# Nanobody design against a clostridial MOSC domain-containing protein

The target was a MOSC domain-containing protein from Clostridia, or possibly one domain of it.

Target sequence: MSREKSSRVSALYILAGKGKPGRKTKAVEVVEGKGIPGDAHFEDARAPVSIAAADIEDWMAGQDTQGLCFERFKANLWIRIPQEELKRVGKGTQLTCGEAVLEITNGKGRCFPECARVKQGLPCLLREACWYAVCVSGGIIREGDLVEIRQKNNE

Starting nanobody, numbered sequentially along the chain: QVQLQESGGGLVQAGESLRLSCAASGGTSSLKDMGWFRQAPGKEREFVASIIIVFNYAYAMDFVKGRFTISRDNSKNTLYLQMNSLKPEDTAVYYCAAMSPFRDIIKEEYYDYWGQGTQVTVSS

Modelled complex:
Amino acid sequence: MSREKSSRVSALYILAGKGKPGRKTKAVEVVEGKGIPGDAHFEDARAPVSIAAADIEDWMAGQDTQGLCFERFKANLWIRIPQEELKRVGKGTQLTCGEAVLEITNGKGRCFPECARVKQGLPCLLREACWYAVCVSGGIIREGDLVEIRQKNNE
Amino acid sequence: QVQLQESGGGLVQAGESLRLSCAASGGTSSLKDMGWFRQAPGKEREFVASIIIVFNYAYAMDFVKGRFTISRDNSKNTLYLQMNSLKPEDTAVYYCAAMSPFRDIIKEEYYDYWGQGTQVTVSS
Repeated sequence: MSREKSSRVSALYILAGKGKPGRKTKAVEVVEGKGIPGDAHFEDARAPVSIAAADIEDWMAGQDTQGLCFERFKANLWIRIPQEELKRVGKGTQLTCGEAVLEITNGKGRCFPECARVKQGLPCLLREACWYAVCVSGGIIREGDLVEIRQKNNE
Repeated sequence: QVQLQESGGGLVQAGESLRLSCAASGGTSSLKDMGWFRQAPGKEREFVASIIIVFNYAYAMDFVKGRFTISRDNSKNTLYLQMNSLKPEDTAVYYCAAMSPFRDIIKEEYYDYWGQGTQVTVSS
């Protein structure tokens, strides 16, 4: 693990529902066994928290061919993750974010055949750097908080 | 200024393997993608494969999937192309290329830095 670079929370959003603008905030509470109060998925026991690697936003902005999901893509928790740590993130990985502990689950969406990137055979990194997570231990997550990454039995 | 140096080209028989290397030097911390293009005589240069660095995400064109594997050694800023099951149609000059800002990876006009190329010749 590199000592020069750490994973850190870069942005936080409460997403009240489809069609509603996300509310950017400096801190969120995550409730054990649930999600973020005020979020549409607060009571969703399977996928209460959505997470994205912050570099994916820059990647999307650079693409000529816009994917179907690019403009509407949202996530609760955006993390700036150095390359060496990013490769360690997958199903079962636990993230200590501020006071909370989250565990990554399988949450990747399916690509639609109508997507311009699918039609052109272009890669879409949204499926590679975005996850859903459950809250193992509740607490406050703040913008700028250190994120510690712990793999679960090499997974 | 980023500089790229390819090595590992040569003459091989069909069915054999070859490993290309590309050493990057200079201001490499700004690079977002490193990849391989190839150009056969009389043809346009074409994208083969690349790695989007921060995501360690490898992408390769269908005509080489299963045969070529791209990889990168971060500590040495070196890109590799392992070419297995080579065919005469793989004969080309292979170029290492690198991209500074994120752009579409298959378009050669978006690659800011290029190596001199290394010849790969596959005889039947």

All structures and outcomes here were predicted rather than measured, and real binding may differ.

## The CDR2 aromatics and the middle of CDR3

Round 1 made the CDR2 substitution Y57->P, which was predicted to be deleterious. The tyrosine had lain against target P123, L125 and E128, whereas proline reached only L125. Binder Y59 picked up a contact with target G121, but this apparently did not make up for the surface the ring had covered. The starting design remained the incumbent.

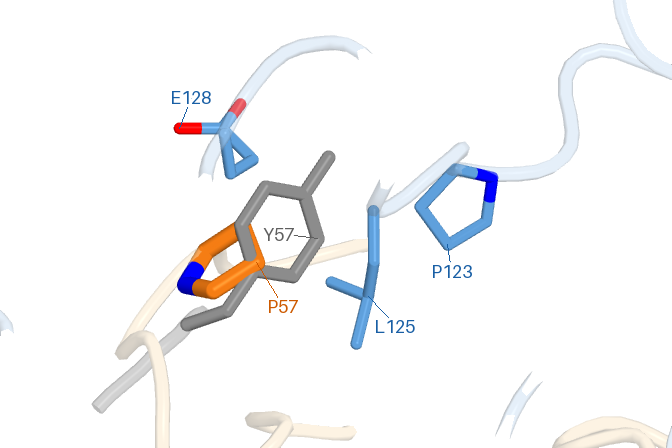
Y57->P beside target P123, L125 and E128, with the old side chain gray, the new one orange and target residues blue. Dashes in these pictures mark polar contacts in a single prediction; only those that persist from model to model count as bonds in the text.

Round 2 paired Y59->R with F102->L and scored far below the incumbent. Binder Y59 had hydrogen-bonded to the backbone of target G121 and touched P123, while binder F102 had rested on target helix residues D58 and W59. The variant could not be placed reliably on the target, so the loss of either ring may have been responsible.

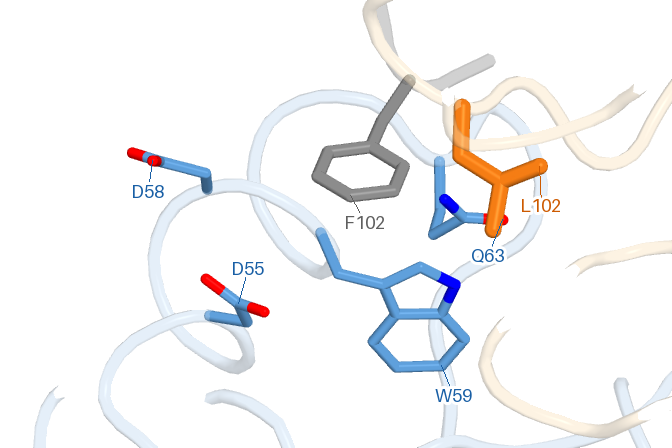
F102->L beside target D55, D58, W59 and Q63.

In round 3, R103->E gave a far poorer predicted binder. The arginine had bonded to target Q63 through its backbone, which glutamate could also do in principle, and no dependable pose emerged to show what changed. One plausible cause was repulsion between the new carboxylate and nearby target D64.

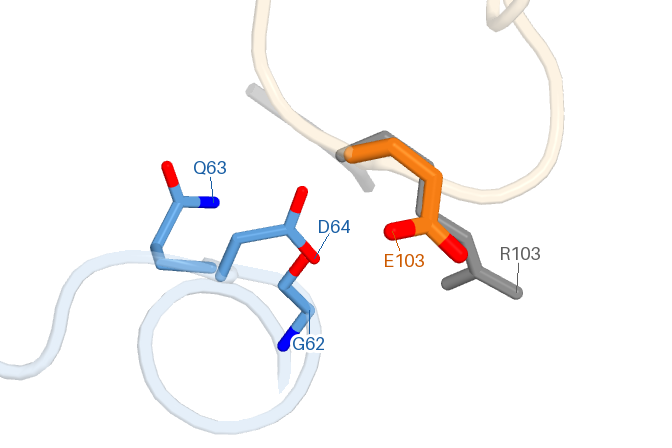
R103->E, with the variant overlaid on the earlier pose, beside target G62, Q63 and D64.

Round 4 combined I52->W, F55->Y and Y57->W and was predicted to be strongly deleterious. All three original side chains had converged on target L125, and binder F55 also met target D55, I56, L86 and A129. The variant's placement was uncertain. Extra bulk, or a hydroxyl in this largely nonpolar patch, may have spoiled the fit.

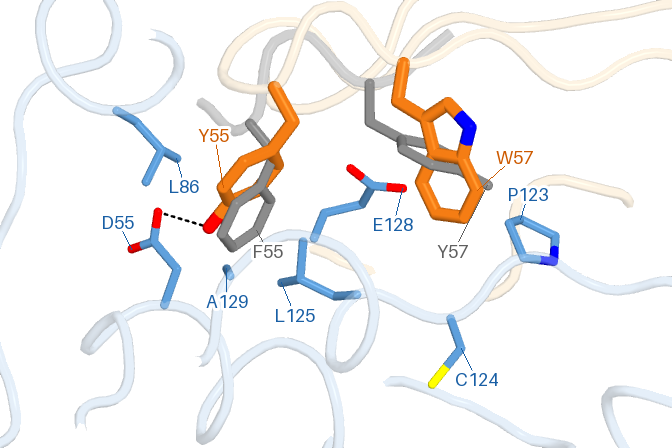
F55->Y and Y57->W among target residues including L86, P123, L125, E128 and A129.

## Around the target's D64 and P123 loops

P101->N, in round 5, was predicted to be beneficial and was carried forward. Neither proline nor asparagine made lasting contact with the target, but binder R103 gained a contact with target G62 and a salt bridge to D64. The effect was probably indirect, as removing proline's backbone constraint could let CDR3 settle differently.

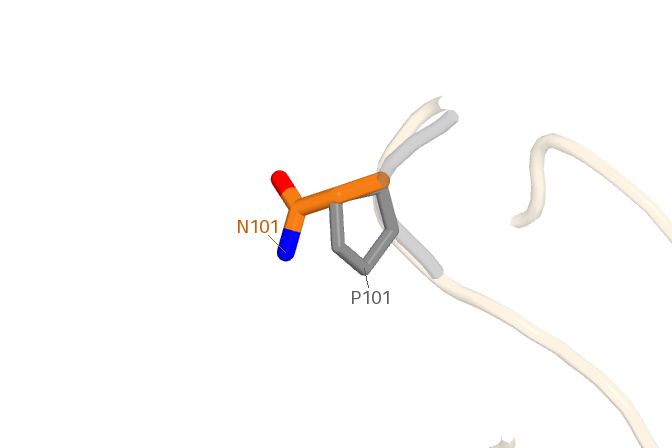
P101->N, with no target residue near enough to be drawn.

Round 6 introduced Y59->F and D104->E, scored above the incumbent and replaced it. Without its hydroxyl, binder residue 59 lost the bond to target G121 and lay against L122 and P123. Binder D104 had sat close to the like charge of target D64. The longer E104 avoided this, kept the bond to the D64 backbone, added one to the backbone of target T65, and recovered a salt bridge with target R117 seen in the starting design. Binder I105 also regained contact with target P123. Either substitution could have supplied the benefit.

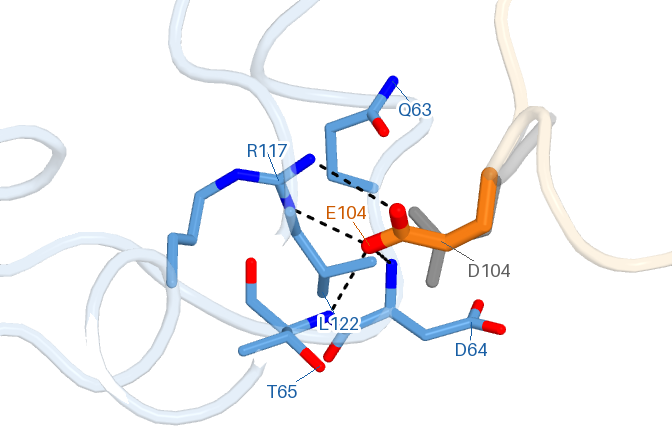
D104->E beside target Q63, D64, T65, R117 and L122.

With I105->K and Y110->F, round 7 produced a much poorer predicted binder. Isoleucine had rested on target P123, but lysine only grazed D64. Phenylalanine lacked the hydroxyl that had bonded Y110 to target D64, and it held no stable contact. Binder F59 and I106 also came away from the target's L122 and P123 loop, suggesting a wider shift that new contacts between binder E104 and target T65 could not offset.

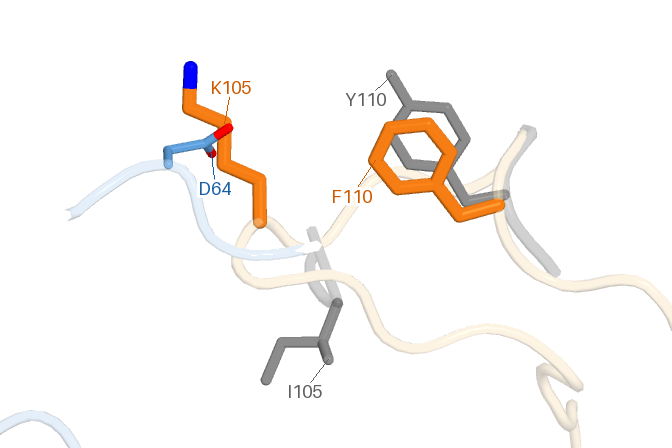
I105->K and Y110->F near target D64, with the old binder overlaid on the new pose.

## CDR2 between target Q83 and L125

Round 8 tried V54->I, Y57->L and F59->Y, which together scored below the incumbent. Isoleucine touched target D55 and Q83 just as valine had, and Y59 regained the bond to target G121 while leaving L122. Leucine at 57 kept target E128 but lost P123 and L125. As in round 1, this pointed to a need for a broad ring at 57, although that substitution was not isolated here.

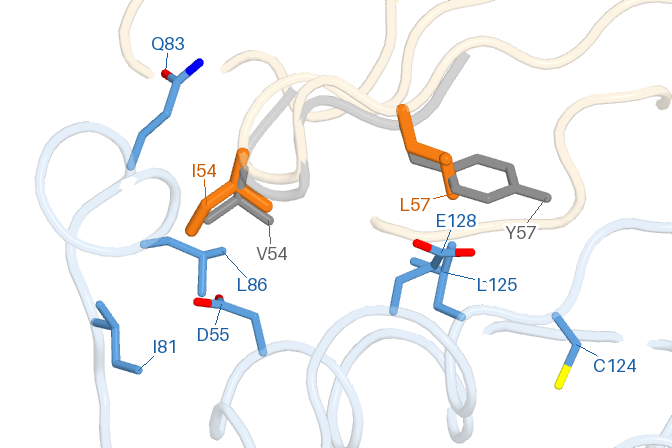
V54->I and Y57->L among target residues including D55, Q83, L125 and E128.

In round 9, I52->V, N56->S and I106->T yielded a better predicted binder, and all three were kept. Where N56 had had no consistent partner, serine hydrogen-bonded to target Q83 and lay against K87. Valine still reached target L125. Threonine only brushed target L122, which binder F59 also left. The new serine contacts were the likeliest source of the gain, and close contact with L122 seemed dispensable.

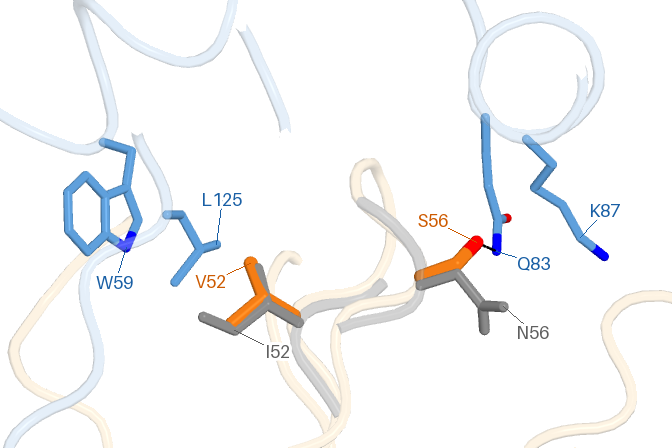
I52->V and N56->S beside target W59, Q83, K87 and L125.

The round 10 substitutions, V52->Q, F55->W and Y57->T, scored far below the new incumbent. Glutamine stayed on target L125. Tryptophan gained a bond to the backbone of target E128 but lost D55 and I56, while threonine gave up target P123 and L125 and hardly reached E128. Binder S56 and framework residue N74 both lost their hydrogen bonds to target Q83. A larger ring at 55 and a small side chain at 57 may have displaced CDR2.

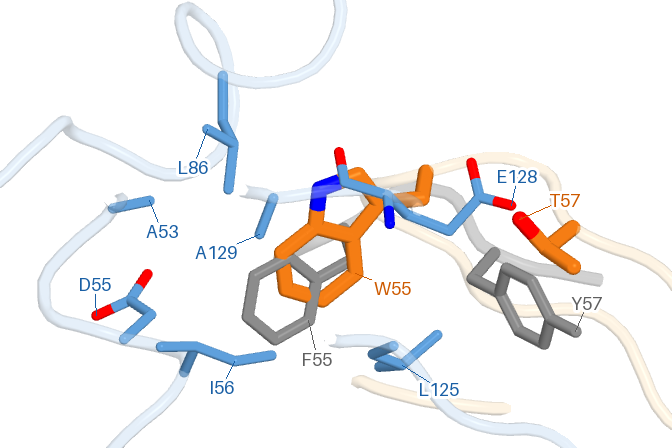
F55->W and Y57->T among target residues including D55, I56, L86, L125 and E128.

## CDR3 and CDR2 along the target's loops and D55 helix

Round 11, comprising F59->L, T106->F and Y110->G, was predicted to be deleterious. Leucine kept the contact with target P123, and F106 covered L122 and P123, but glycine had no side chain to engage target D64. Binder I53, R103 and I105 also lost their respective contacts with target Q83, G62 and P123. These losses apparently outweighed the added nonpolar contact at 106.

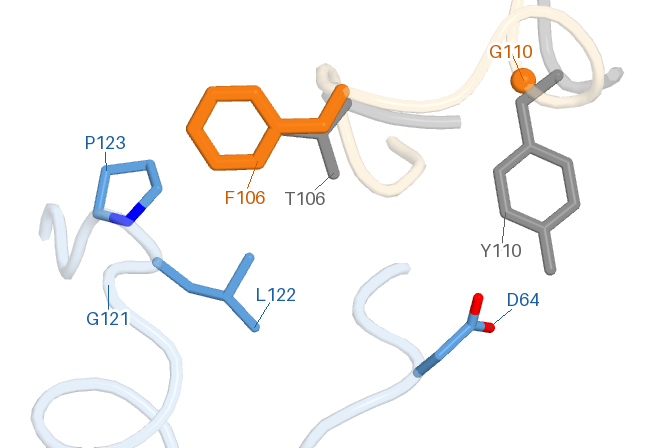
T106->F and Y110->G beside target D64, G121, L122 and P123.

Round 12 made R103->G and Y110->K and was predicted to be about neutral, so the incumbent stayed. Glycine exchanged arginine's contact with target G62 for a backbone bond to Q63. Lysine replaced tyrosine's hydrogen bond to target D64 with a salt bridge, although binder E104 now lay near that same acidic residue. Arginine was therefore dispensable in this setting, suggesting that the trouble in round 3 came from the added negative charge.

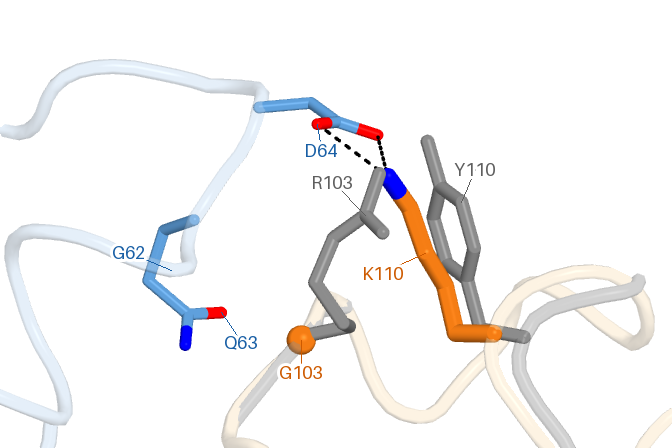
R103->G and Y110->K beside target G62, Q63 and D64.

S56->G, F59->Y and E104->D made a poorer predicted binder in round 13. Glycine lost serine's bond to target Q83 and its contact with K87. The shorter aspartate lost target T65 and R117 and again sat near the charge of D64, while binder I105 left target P123. Tyrosine restored the bond to target G121, but as in round 8, that did not appear to compensate for the other changes.

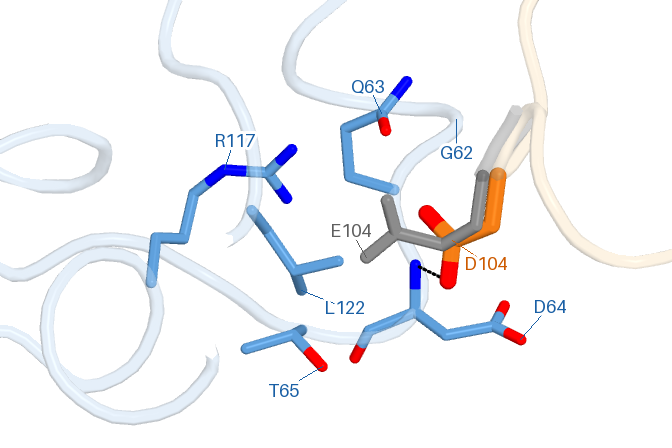
E104->D among target residues including Q63, D64, T65 and R117.

In round 14, I53->Y with F102->Y scored below the incumbent. Y102 kept the ring's contacts with target D55, D58 and W59 and added a hydrogen bond to D55. Y53, however, lost the backbone bond to target Q83. Its bulk may have moved the CDR2 backbone, though a cost from burying the Y102 hydroxyl could not be excluded.

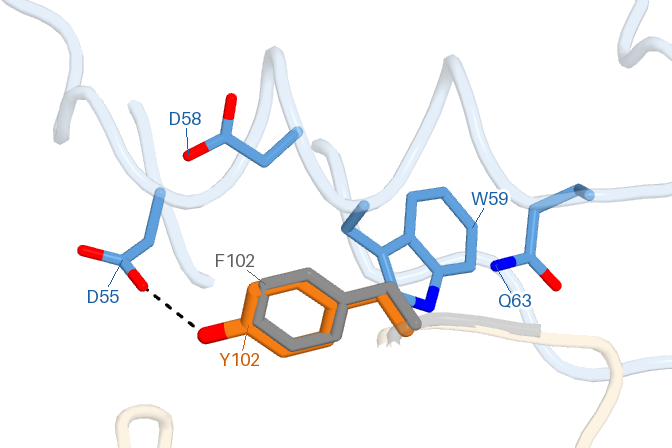
F102->Y beside target D55, D58, W59 and Q63.

Round 15 brought together F59->S, E104->M and I105->L and was predicted to be highly deleterious. Binder F59 and I105 had both touched target P123, and binder E104 had linked the target's D64 and T65 backbone with R117. Methionine cannot reproduce those polar interactions, and serine offers little nonpolar surface. Without a trustworthy pose for the variant, both explanations remained tentative.

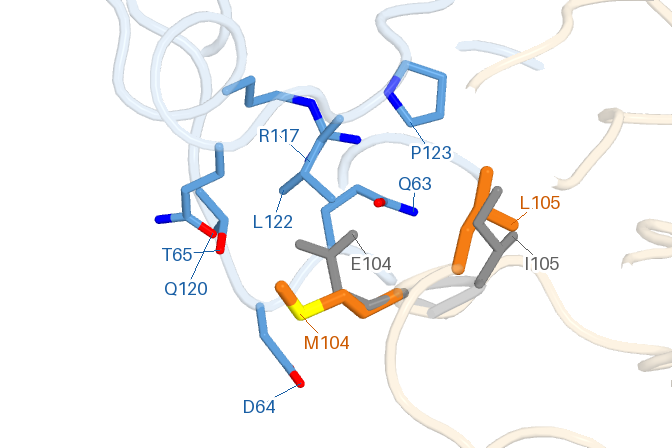
E104->M and I105->L among target residues including D64, T65, R117, L122 and P123.

## The interface as a whole

The best design was the incumbent from round 9, carrying I52->V, N56->S, Y59->F, P101->N, D104->E and I106->T. It was a far better predicted binder than the starting nanobody, and its interface was modelled with confidence.

Final sequence: QVQLQESGGGLVQAGESLRLSCAASGGTSSLKDMGWFRQAPGKEREFVASIVIVFSYAFAMDFVKGRFTISRDNSKNTLYLQMNSLKPEDTAVYYCAAMSNFREITKEEYYDYWGQGTQVTVSS

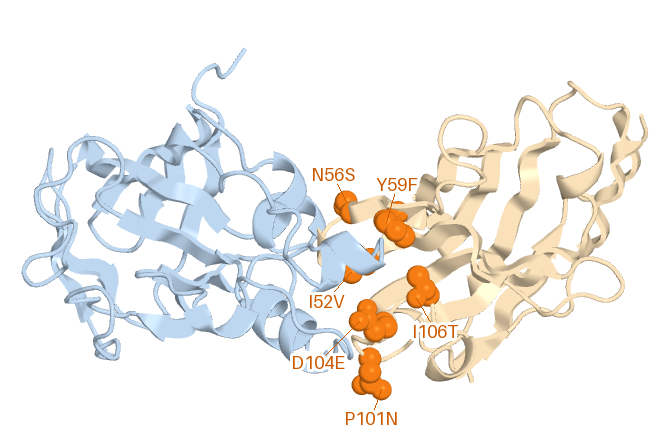
The final complex, with the target pale blue, the binder pale orange and side chains that differ from the start as orange spheres.

In CDR2, the predictions favored a close nonpolar fit around target L125 and P123: a modest aliphatic residue at 52, phenylalanine at 55, tyrosine at 57 and phenylalanine at 59. Beside this patch, they favored hydrogen bonds to target Q83 from the binder's I53 backbone, S56 and framework N74.

In CDR3, they favored asparagine over proline at 101, phenylalanine at 102 against the target helix, and isoleucine at 105 on target P123. Glutamate at 104 had the reach to engage both the target's D64 and T65 backbone and R117. Target D64 was met by binder K107 and by a hydrogen-bond donor or positive charge at 110.

The predictions disfavored proline at 57 and glutamate at 103, each tested alone. Less certainly, because these changes came in combinations, they also disfavored larger rings at 55, other replacements for Y57, loss of the bonds to target Q83, a shorter or uncharged side chain at 104, and a residue at 110 unable to bond to target D64.